Designing a minibinder against an MmeI-like N-terminal domain

A protein surface that mixes hydrophobic side chains, charges and exposed backbone poses a problem of compensation: covering the greasy parts is favorable, but every polar group stripped of water needs a new partner. This site, on an MmeI-like N-terminal domain-containing protein from Corynebacterium, presented such a mixture to a two-helix minibinder of 66 residues.

Target sequence: MAAATRNSKVKSAVEQRLERADAARSFVATWSGRGYEKGDTASFWIQLLSQVVGLEDVVTAVHFEERVSTGGFIDAHIPSAKTLIEQKALGVNLGKPEMRQGRLVTPFEQAKAYADEMKNSNRPDYISVSNFSHFRIHDLDQERPAENYVEFSLEELPEQFHLLDFIVTGQKARRVKEQQAFYACGRTRWHAVQEFGCSIHRSGERT

Starting binder: GPSREQLLTVAKSLMRQILELSAAVQAAERSTSGDAPEKRRRARAARRENLPGLLRQLREVREMLE

All structures and binding outcomes here were computed, with no measured affinities behind them. Initially, the binder's first helix laid Lys12, Met15 and Leu19 against a target patch around Ile46 and Val59, while its second helix brought arginines to the target's Glu37, Asp40 and Glu65. Each mutant was made from, and compared with, the best design so far, called the reference.

Mutant 1. Glutamate 29 was changed to aspartate and arginine 59 to leucine. Glu29 had formed a salt bridge with target Arg34; Arg59 had paired with target Glu65, close to Arg67 and against Phe73. Predicted affinity decreased sharply, and no reliable binding position emerged. Disturbing both salt bridges was a plausible cause, although the two effects could not be separated.

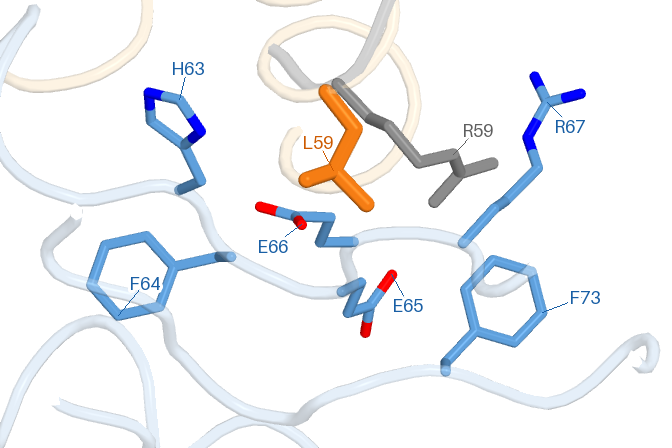
Arginine 59 to leucine, overlaid on the reference pose, with the old side chain gray, the new one orange and target residues, including Glu65, Arg67 and Phe73, blue. The close-ups each come from a single predicted structure, whose polar contacts are dashed; the text goes by what most predictions agree on, which may be fewer bonds.

Mutant 2. Leucine 19, which nestled against target Ser43, Ile46 and Gln47, was mutated to tryptophan. By the model, this mutant was far less likely to bind. It could not be placed with confidence, suggesting that the indole ring was too large for a space that leucine fitted.

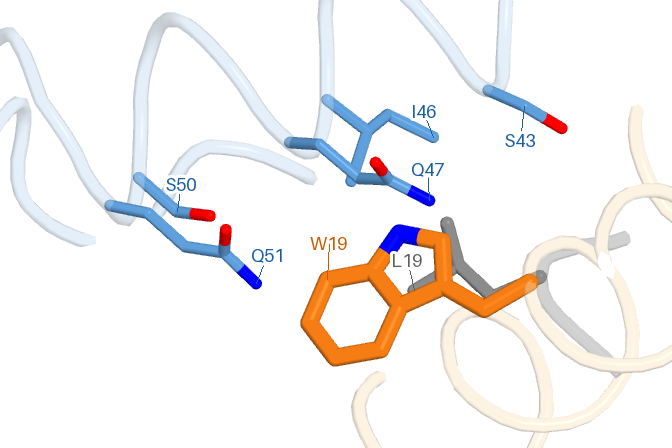
Leucine 19 to tryptophan, beside target Ser43, Ile46 and Gln47.

Mutant 3. Proline 52 to valine altered a second-helix residue with no consistent target contact. The mutation was predicted to diminish binding greatly, and left the pose uncertain. Contacts did not explain this. Proline often bends a helix, so it may have set a shape that the interface needed.

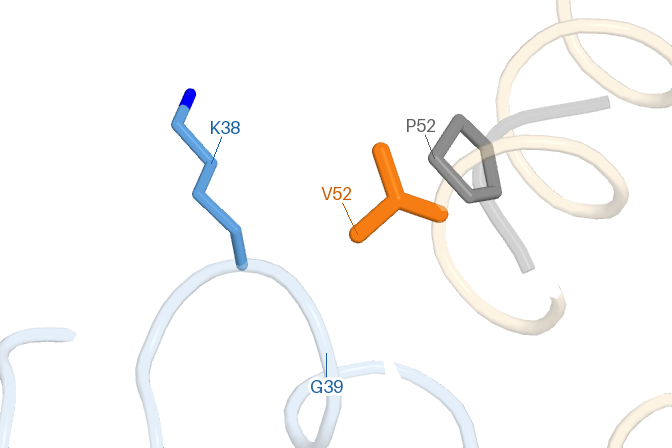
Proline 52 to valine, with target Lys38 and Gly39.

Mutant 4. Arginine 59, the salt-bridge partner of target Glu65, was changed to methionine. Predicted affinity decreased. Methionine only grazed target Phe64 and Glu65, so a long but uncharged chain apparently made a poor substitute beside this acidic stretch.

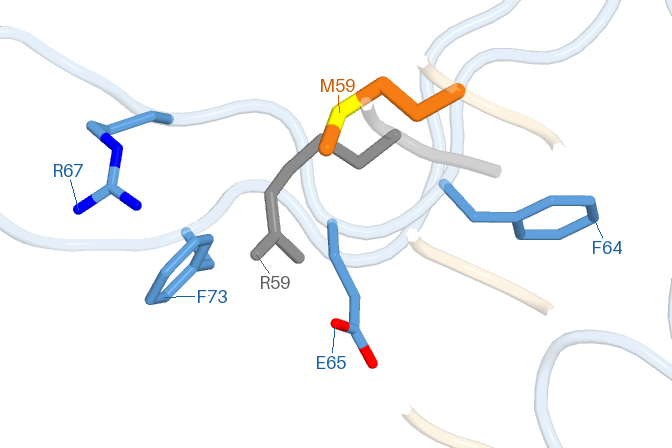
Arginine 59 to methionine, near target Phe64, Glu65, Arg67 and Phe73.

Mutant 5. On the first helix, alanine 11, in light contact with target Val59, was changed to glutamine. The model rated binding much less likely and found no dependable pose. A longer polar side chain may have crowded a spot where the helix approached the target closely.

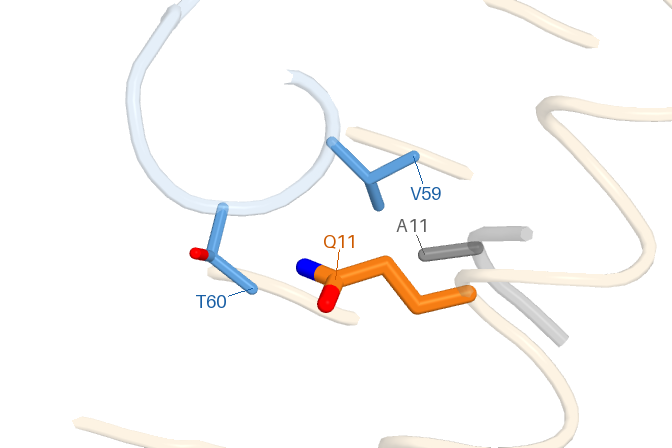
Alanine 11 to glutamine, near target Val59 and Thr60.

Mutant 6. Leucine 58 to arginine replaced a second-helix residue that just brushed target Phe64. This was predicted to diminish binding. Yet Arg58 lay against Phe64 and hydrogen-bonded to the target backbone at Val58, Val59 and Val62, and binder Arg62 gained a hydrogen bond to target His63. Binder Met15, however, lost contact with target Val58. That loss, or the cost of partly burying a charge, may have outweighed the new bonds.

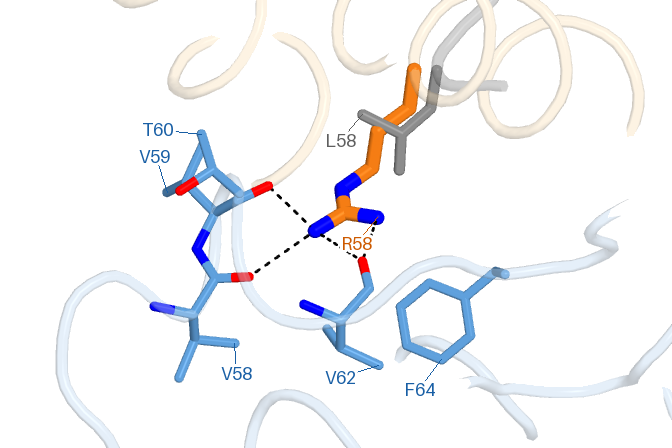
Leucine 58 to arginine, with target Val58, Val59, Val62 and Phe64.

Mutant 7. Glutamine 26 was changed to glutamate and leucine 51 to glutamine; they had rested on target Arg34 and Gly39, respectively. Together the mutations were predicted to boost binding, and this mutant became the reference. Glu26 stayed against Arg34, while Gln51 hydrogen-bonded to the Gly39 backbone. Elsewhere, binder Ser22 gained a hydrogen bond to target Ser43, binder Arg47 gained one to Gly39, and binder Arg44 met target Glu37. Binder Arg30 no longer sat close to the like-charged Arg34. Better charge balance and a satisfied backbone group could both have helped, but neither mutation was tested alone.

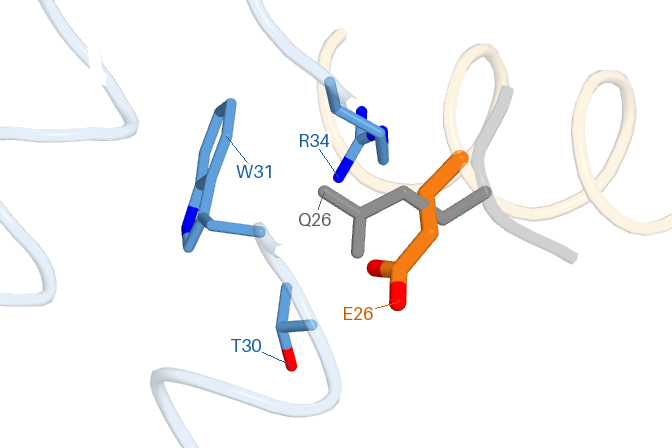
Glutamine 26 to glutamate, near target Thr30, Trp31 and Arg34.

Mutant 8. Arginine 59, still paired with target Glu65, was mutated to glutamate. A large decrease in predicted affinity followed, with no trustworthy pose. Reversing the charge probably turned attraction into repulsion near target Glu65 and Glu66.

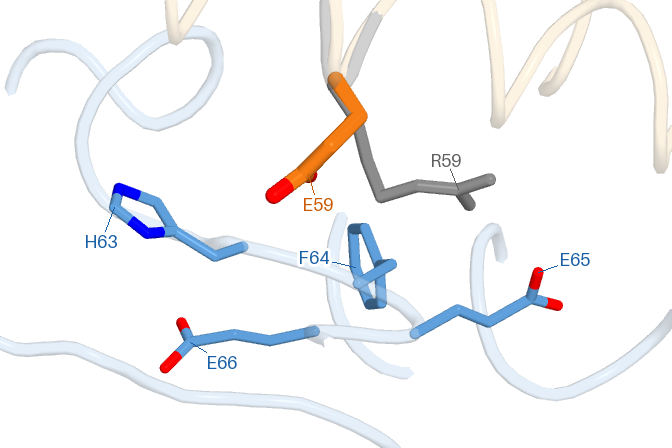
Arginine 59 to glutamate, overlaid on the reference pose beside target His63, Phe64, Glu65 and Glu66.

Mutant 9. Arginine 47 to glutamine replaced a residue that had made a salt bridge with target Asp40 and a hydrogen bond to the backbone of target Gly39. By the model, the mutant was more likely to bind, and it became the reference. Gln47 only skimmed those two residues, so contacts did not account for the gain. Thinning the binder's crowded positive charges was one possible benefit.

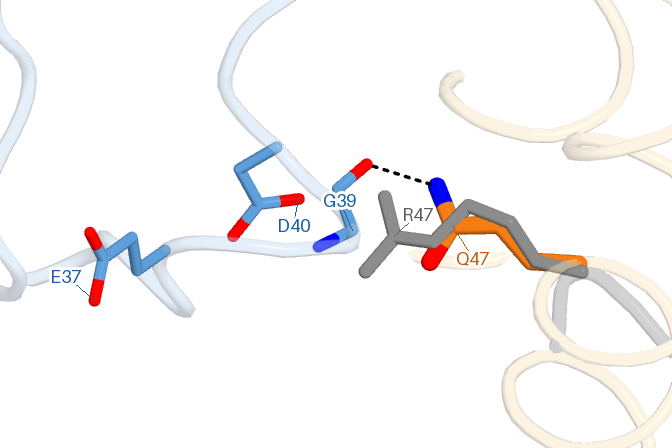
Arginine 47 to glutamine, with target Glu37, Gly39 and Asp40.

Mutant 10. Asparagine 50, a second-helix residue without a lasting target contact, was changed to histidine. Predicted affinity was essentially unchanged, and the mutation was not kept. Histidine found no steady partner either, as expected for a position outside the interface.

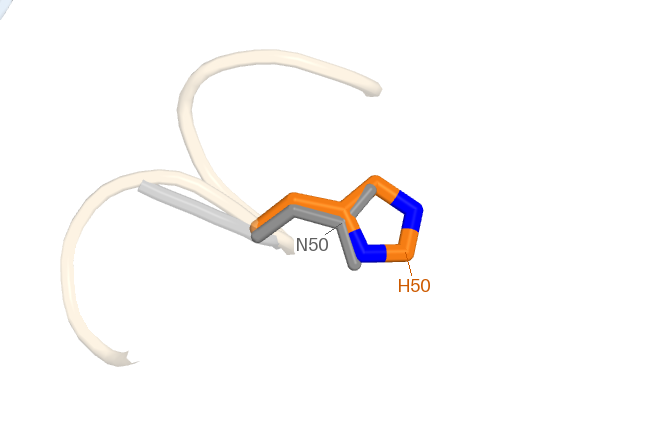
Asparagine 50 to histidine, with no target residue near enough to draw.

Mutant 11. Glutamate 26 was changed to leucine and arginine 30 to tyrosine. Glu26 had leaned on target Thr30 and Arg34, and Arg30 had hydrogen-bonded to the backbone of target Ala29. The pair was predicted to diminish binding. Tyr30 preserved the backbone bond and both new residues touched Arg34, but Leu26 lacked the Thr30 contact. Removing a negative charge beside Arg34 may have contributed.

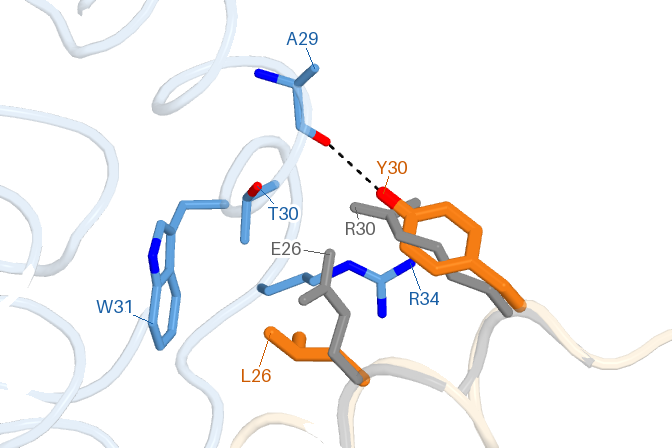
Glutamate 26 to leucine and arginine 30 to tyrosine, near target Ala29, Thr30 and Arg34.

Mutant 12. Arginine 44 to glutamine was combined with glutamine 47 to leucine. The old residues had made only glancing contacts, Arg44 with target Tyr36 and Gln47 with target Gly39 and Asp40. Binding became less likely, by the model. Gln44 had no regular partner, and Leu47 settled against Gly39. This acidic region may have preferred a positive charge nearby, a polar neighbor, or both.

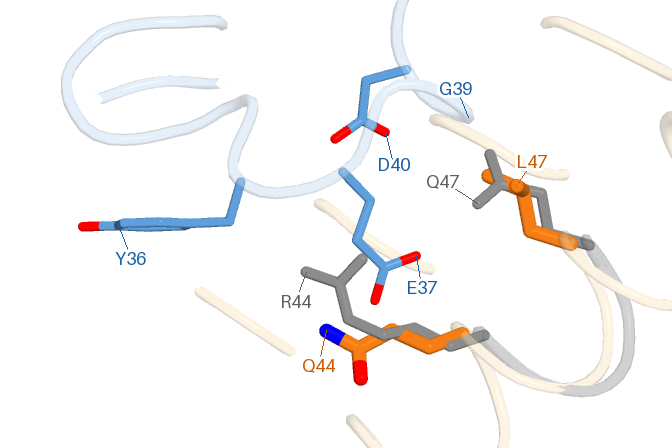
Arginine 44 to glutamine and glutamine 47 to leucine, with target Tyr36, Glu37, Gly39 and Asp40.

Mutant 13. Glutamate 26, which touched target Thr30 and Arg34, was changed to leucine, and arginine 62, which lay on target His63, to valine. Predicted affinity decreased steeply. Leu26 kept the Arg34 contact, Val62 of the binder met target Thr60, and binder Glu66 gained a hydrogen bond to His63. However, the bond from binder Ser22 to target Ser43 disappeared, as did the salt bridge from binder Arg59 to target Glu65. Polar losses on both helices may have added up.

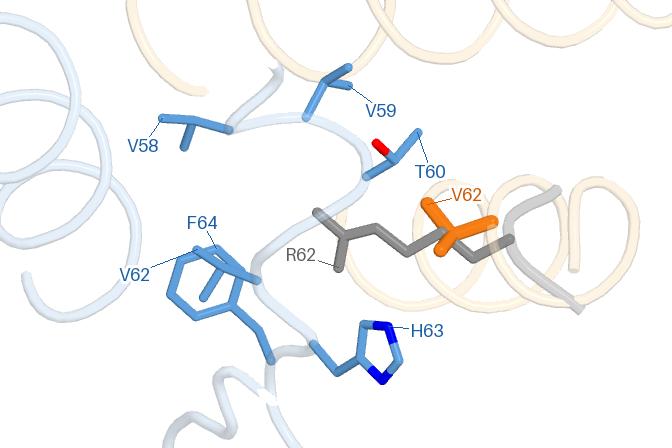
Arginine 62 to valine, near target Thr60, Val62 and His63.

Mutant 14. Isoleucine 18 was mutated to tryptophan and serine 22 to asparagine. Ile18 had lightly touched target Ala42 and Ile46, while Ser22 had hydrogen-bonded to target Ser43. The model judged this mutant far less likely to bind and could not position it reliably. Either enlarged side chain might have pushed the first helix away from the target.

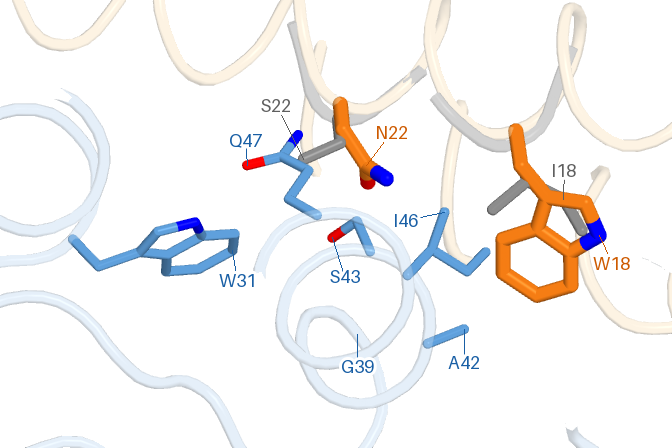
Isoleucine 18 to tryptophan and serine 22 to asparagine, overlaid on the reference pose near target Ala42, Ser43 and Ile46.

Mutant 15. Leucine 58, now in faint contact with target Val59, was changed to tyrosine. The mutation was predicted to diminish binding severely. Tyr58 pressed on target Phe64 and hydrogen-bonded to the backbone there and at Val62, but the binder shifted. It gained contacts, including one from its Met15 to Phe64, while its Leu19, Glu26 and Arg30 lost their holds on target Gln47, Thr30 and Ala29, respectively. Accommodating the ring seemed to compromise the fit elsewhere.

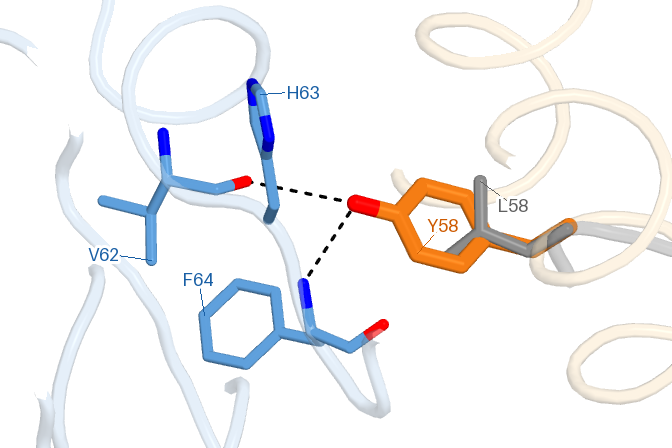
Leucine 58 to tyrosine beside target Val62, His63 and Phe64, with the reference binder overlaid on the mutant's pose.

Mutant 16. The same leucine 58, at the edge of target Val59, was changed to lysine. Predicted affinity decreased. The binder adopted a different pose, in which Lys58 had no stable target contact. Since arginine, tyrosine and lysine all fared worse, leucine's compact hydrophobic shape may have supported the binder's own packing or its seating on the target.

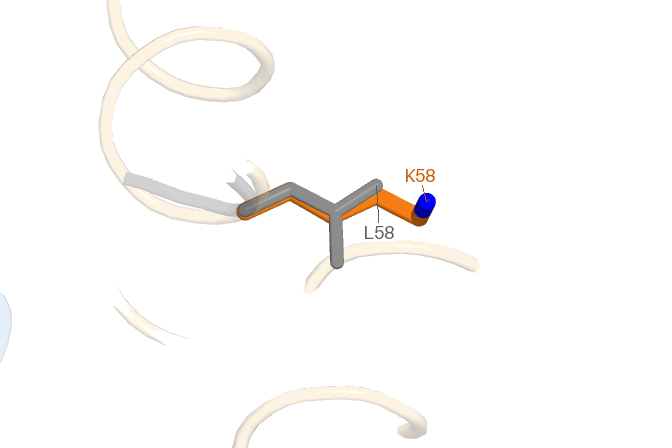
Leucine 58 to lysine, with the reference binder overlaid on the mutant's pose and no target residue near enough to draw.

Mutant 17. Arginine 62, which rested on target His63, was changed to glutamine. Predicted affinity increased markedly, making this mutant the reference. Gln62 hydrogen-bonded to the backbone of target Val59 and Val62. Binder Arg59 took up contact with His63 and gave up its salt bridge to target Glu65, while binder Glu26 lost contact with target Thr30. A neutral amide, able to donate and accept hydrogen bonds, probably matched this backbone without the cost of burying a charge.

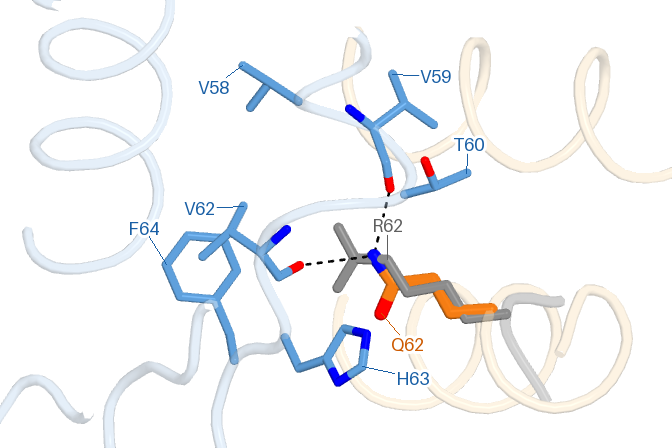
Arginine 62 to glutamine, with target Val59, Val62 and His63.

Mutant 18. Leucine 19 was changed to lysine and glutamine 62 to arginine. Leu19 had sat against target Ser43, Ile46 and Gln47, and Gln62 had bonded to the target backbone at Val59 and Val62. By the model, binding was much less likely. The binder took another pose, with Lys19 just reaching target Thr207 and Arg62 lacking a steady partner. Undoing the previous gain and putting a charge into a hydrophobic contact probably both contributed.

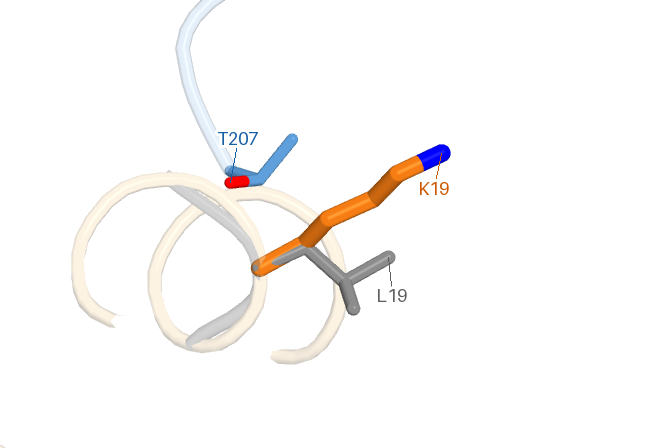
Leucine 19 to lysine near target Thr207, with the reference binder overlaid on the mutant's pose.

The best design overall was mutant 17, which carried glutamine 26 to glutamate, arginine 47 to glutamine, leucine 51 to glutamine and arginine 62 to glutamine. Its predicted affinity was far above that of the starting binder, and its interface was modelled with confidence.

Final binder: GPSREQLLTVAKSLMRQILELSAAVEAAERSTSGDAPEKRRRARAAQRENQPGLLRQLREVQEMLE

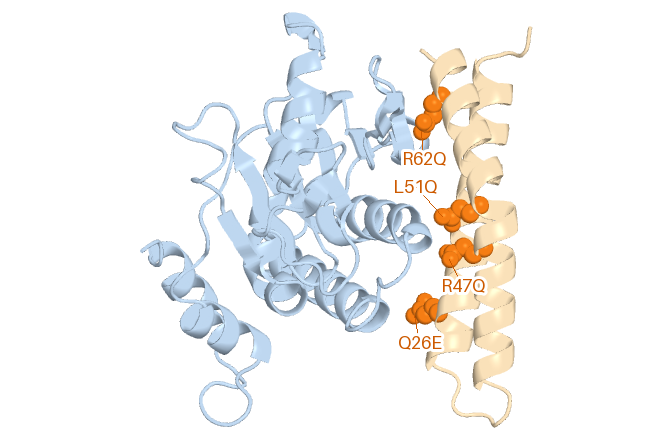
The final complex, with the target pale blue, the binder pale orange and the side chains that differ from the start as orange spheres.

On the binder's first helix, the predictions favored nonpolar contact from Met15, Leu19 and the Lys12 side chain across the target patch of Ile46, Val58 and Val59. Small residues accompanied them: Ala11, and Ser22 bonded to target Ser43. Farther along, the binder's acidic Glu26 and Glu29 met target Arg34, and its Arg30 reached the backbone of target Ala29.

On the second helix, they favored neutral amides facing exposed backbone: Gln47 and Gln51 at target Gly39, and Gln62, the clearest single gain, at target Val59 and Val62. In the final model, binder Arg44 and Arg48 paired with target Asp40 and Glu37, respectively, and binder Leu55 covered target Phe64. Arginine remained the best residue tried at binder position 59, although its salt bridge was absent at the end.

The predictions disfavored added bulk at binder positions 11 and 19, a negative charge at 59, and the replacements tried for Pro52 and Leu58, even though those two hardly met the target. Extra hydrogen bonds were not enough when they came with disturbed packing along the first helix.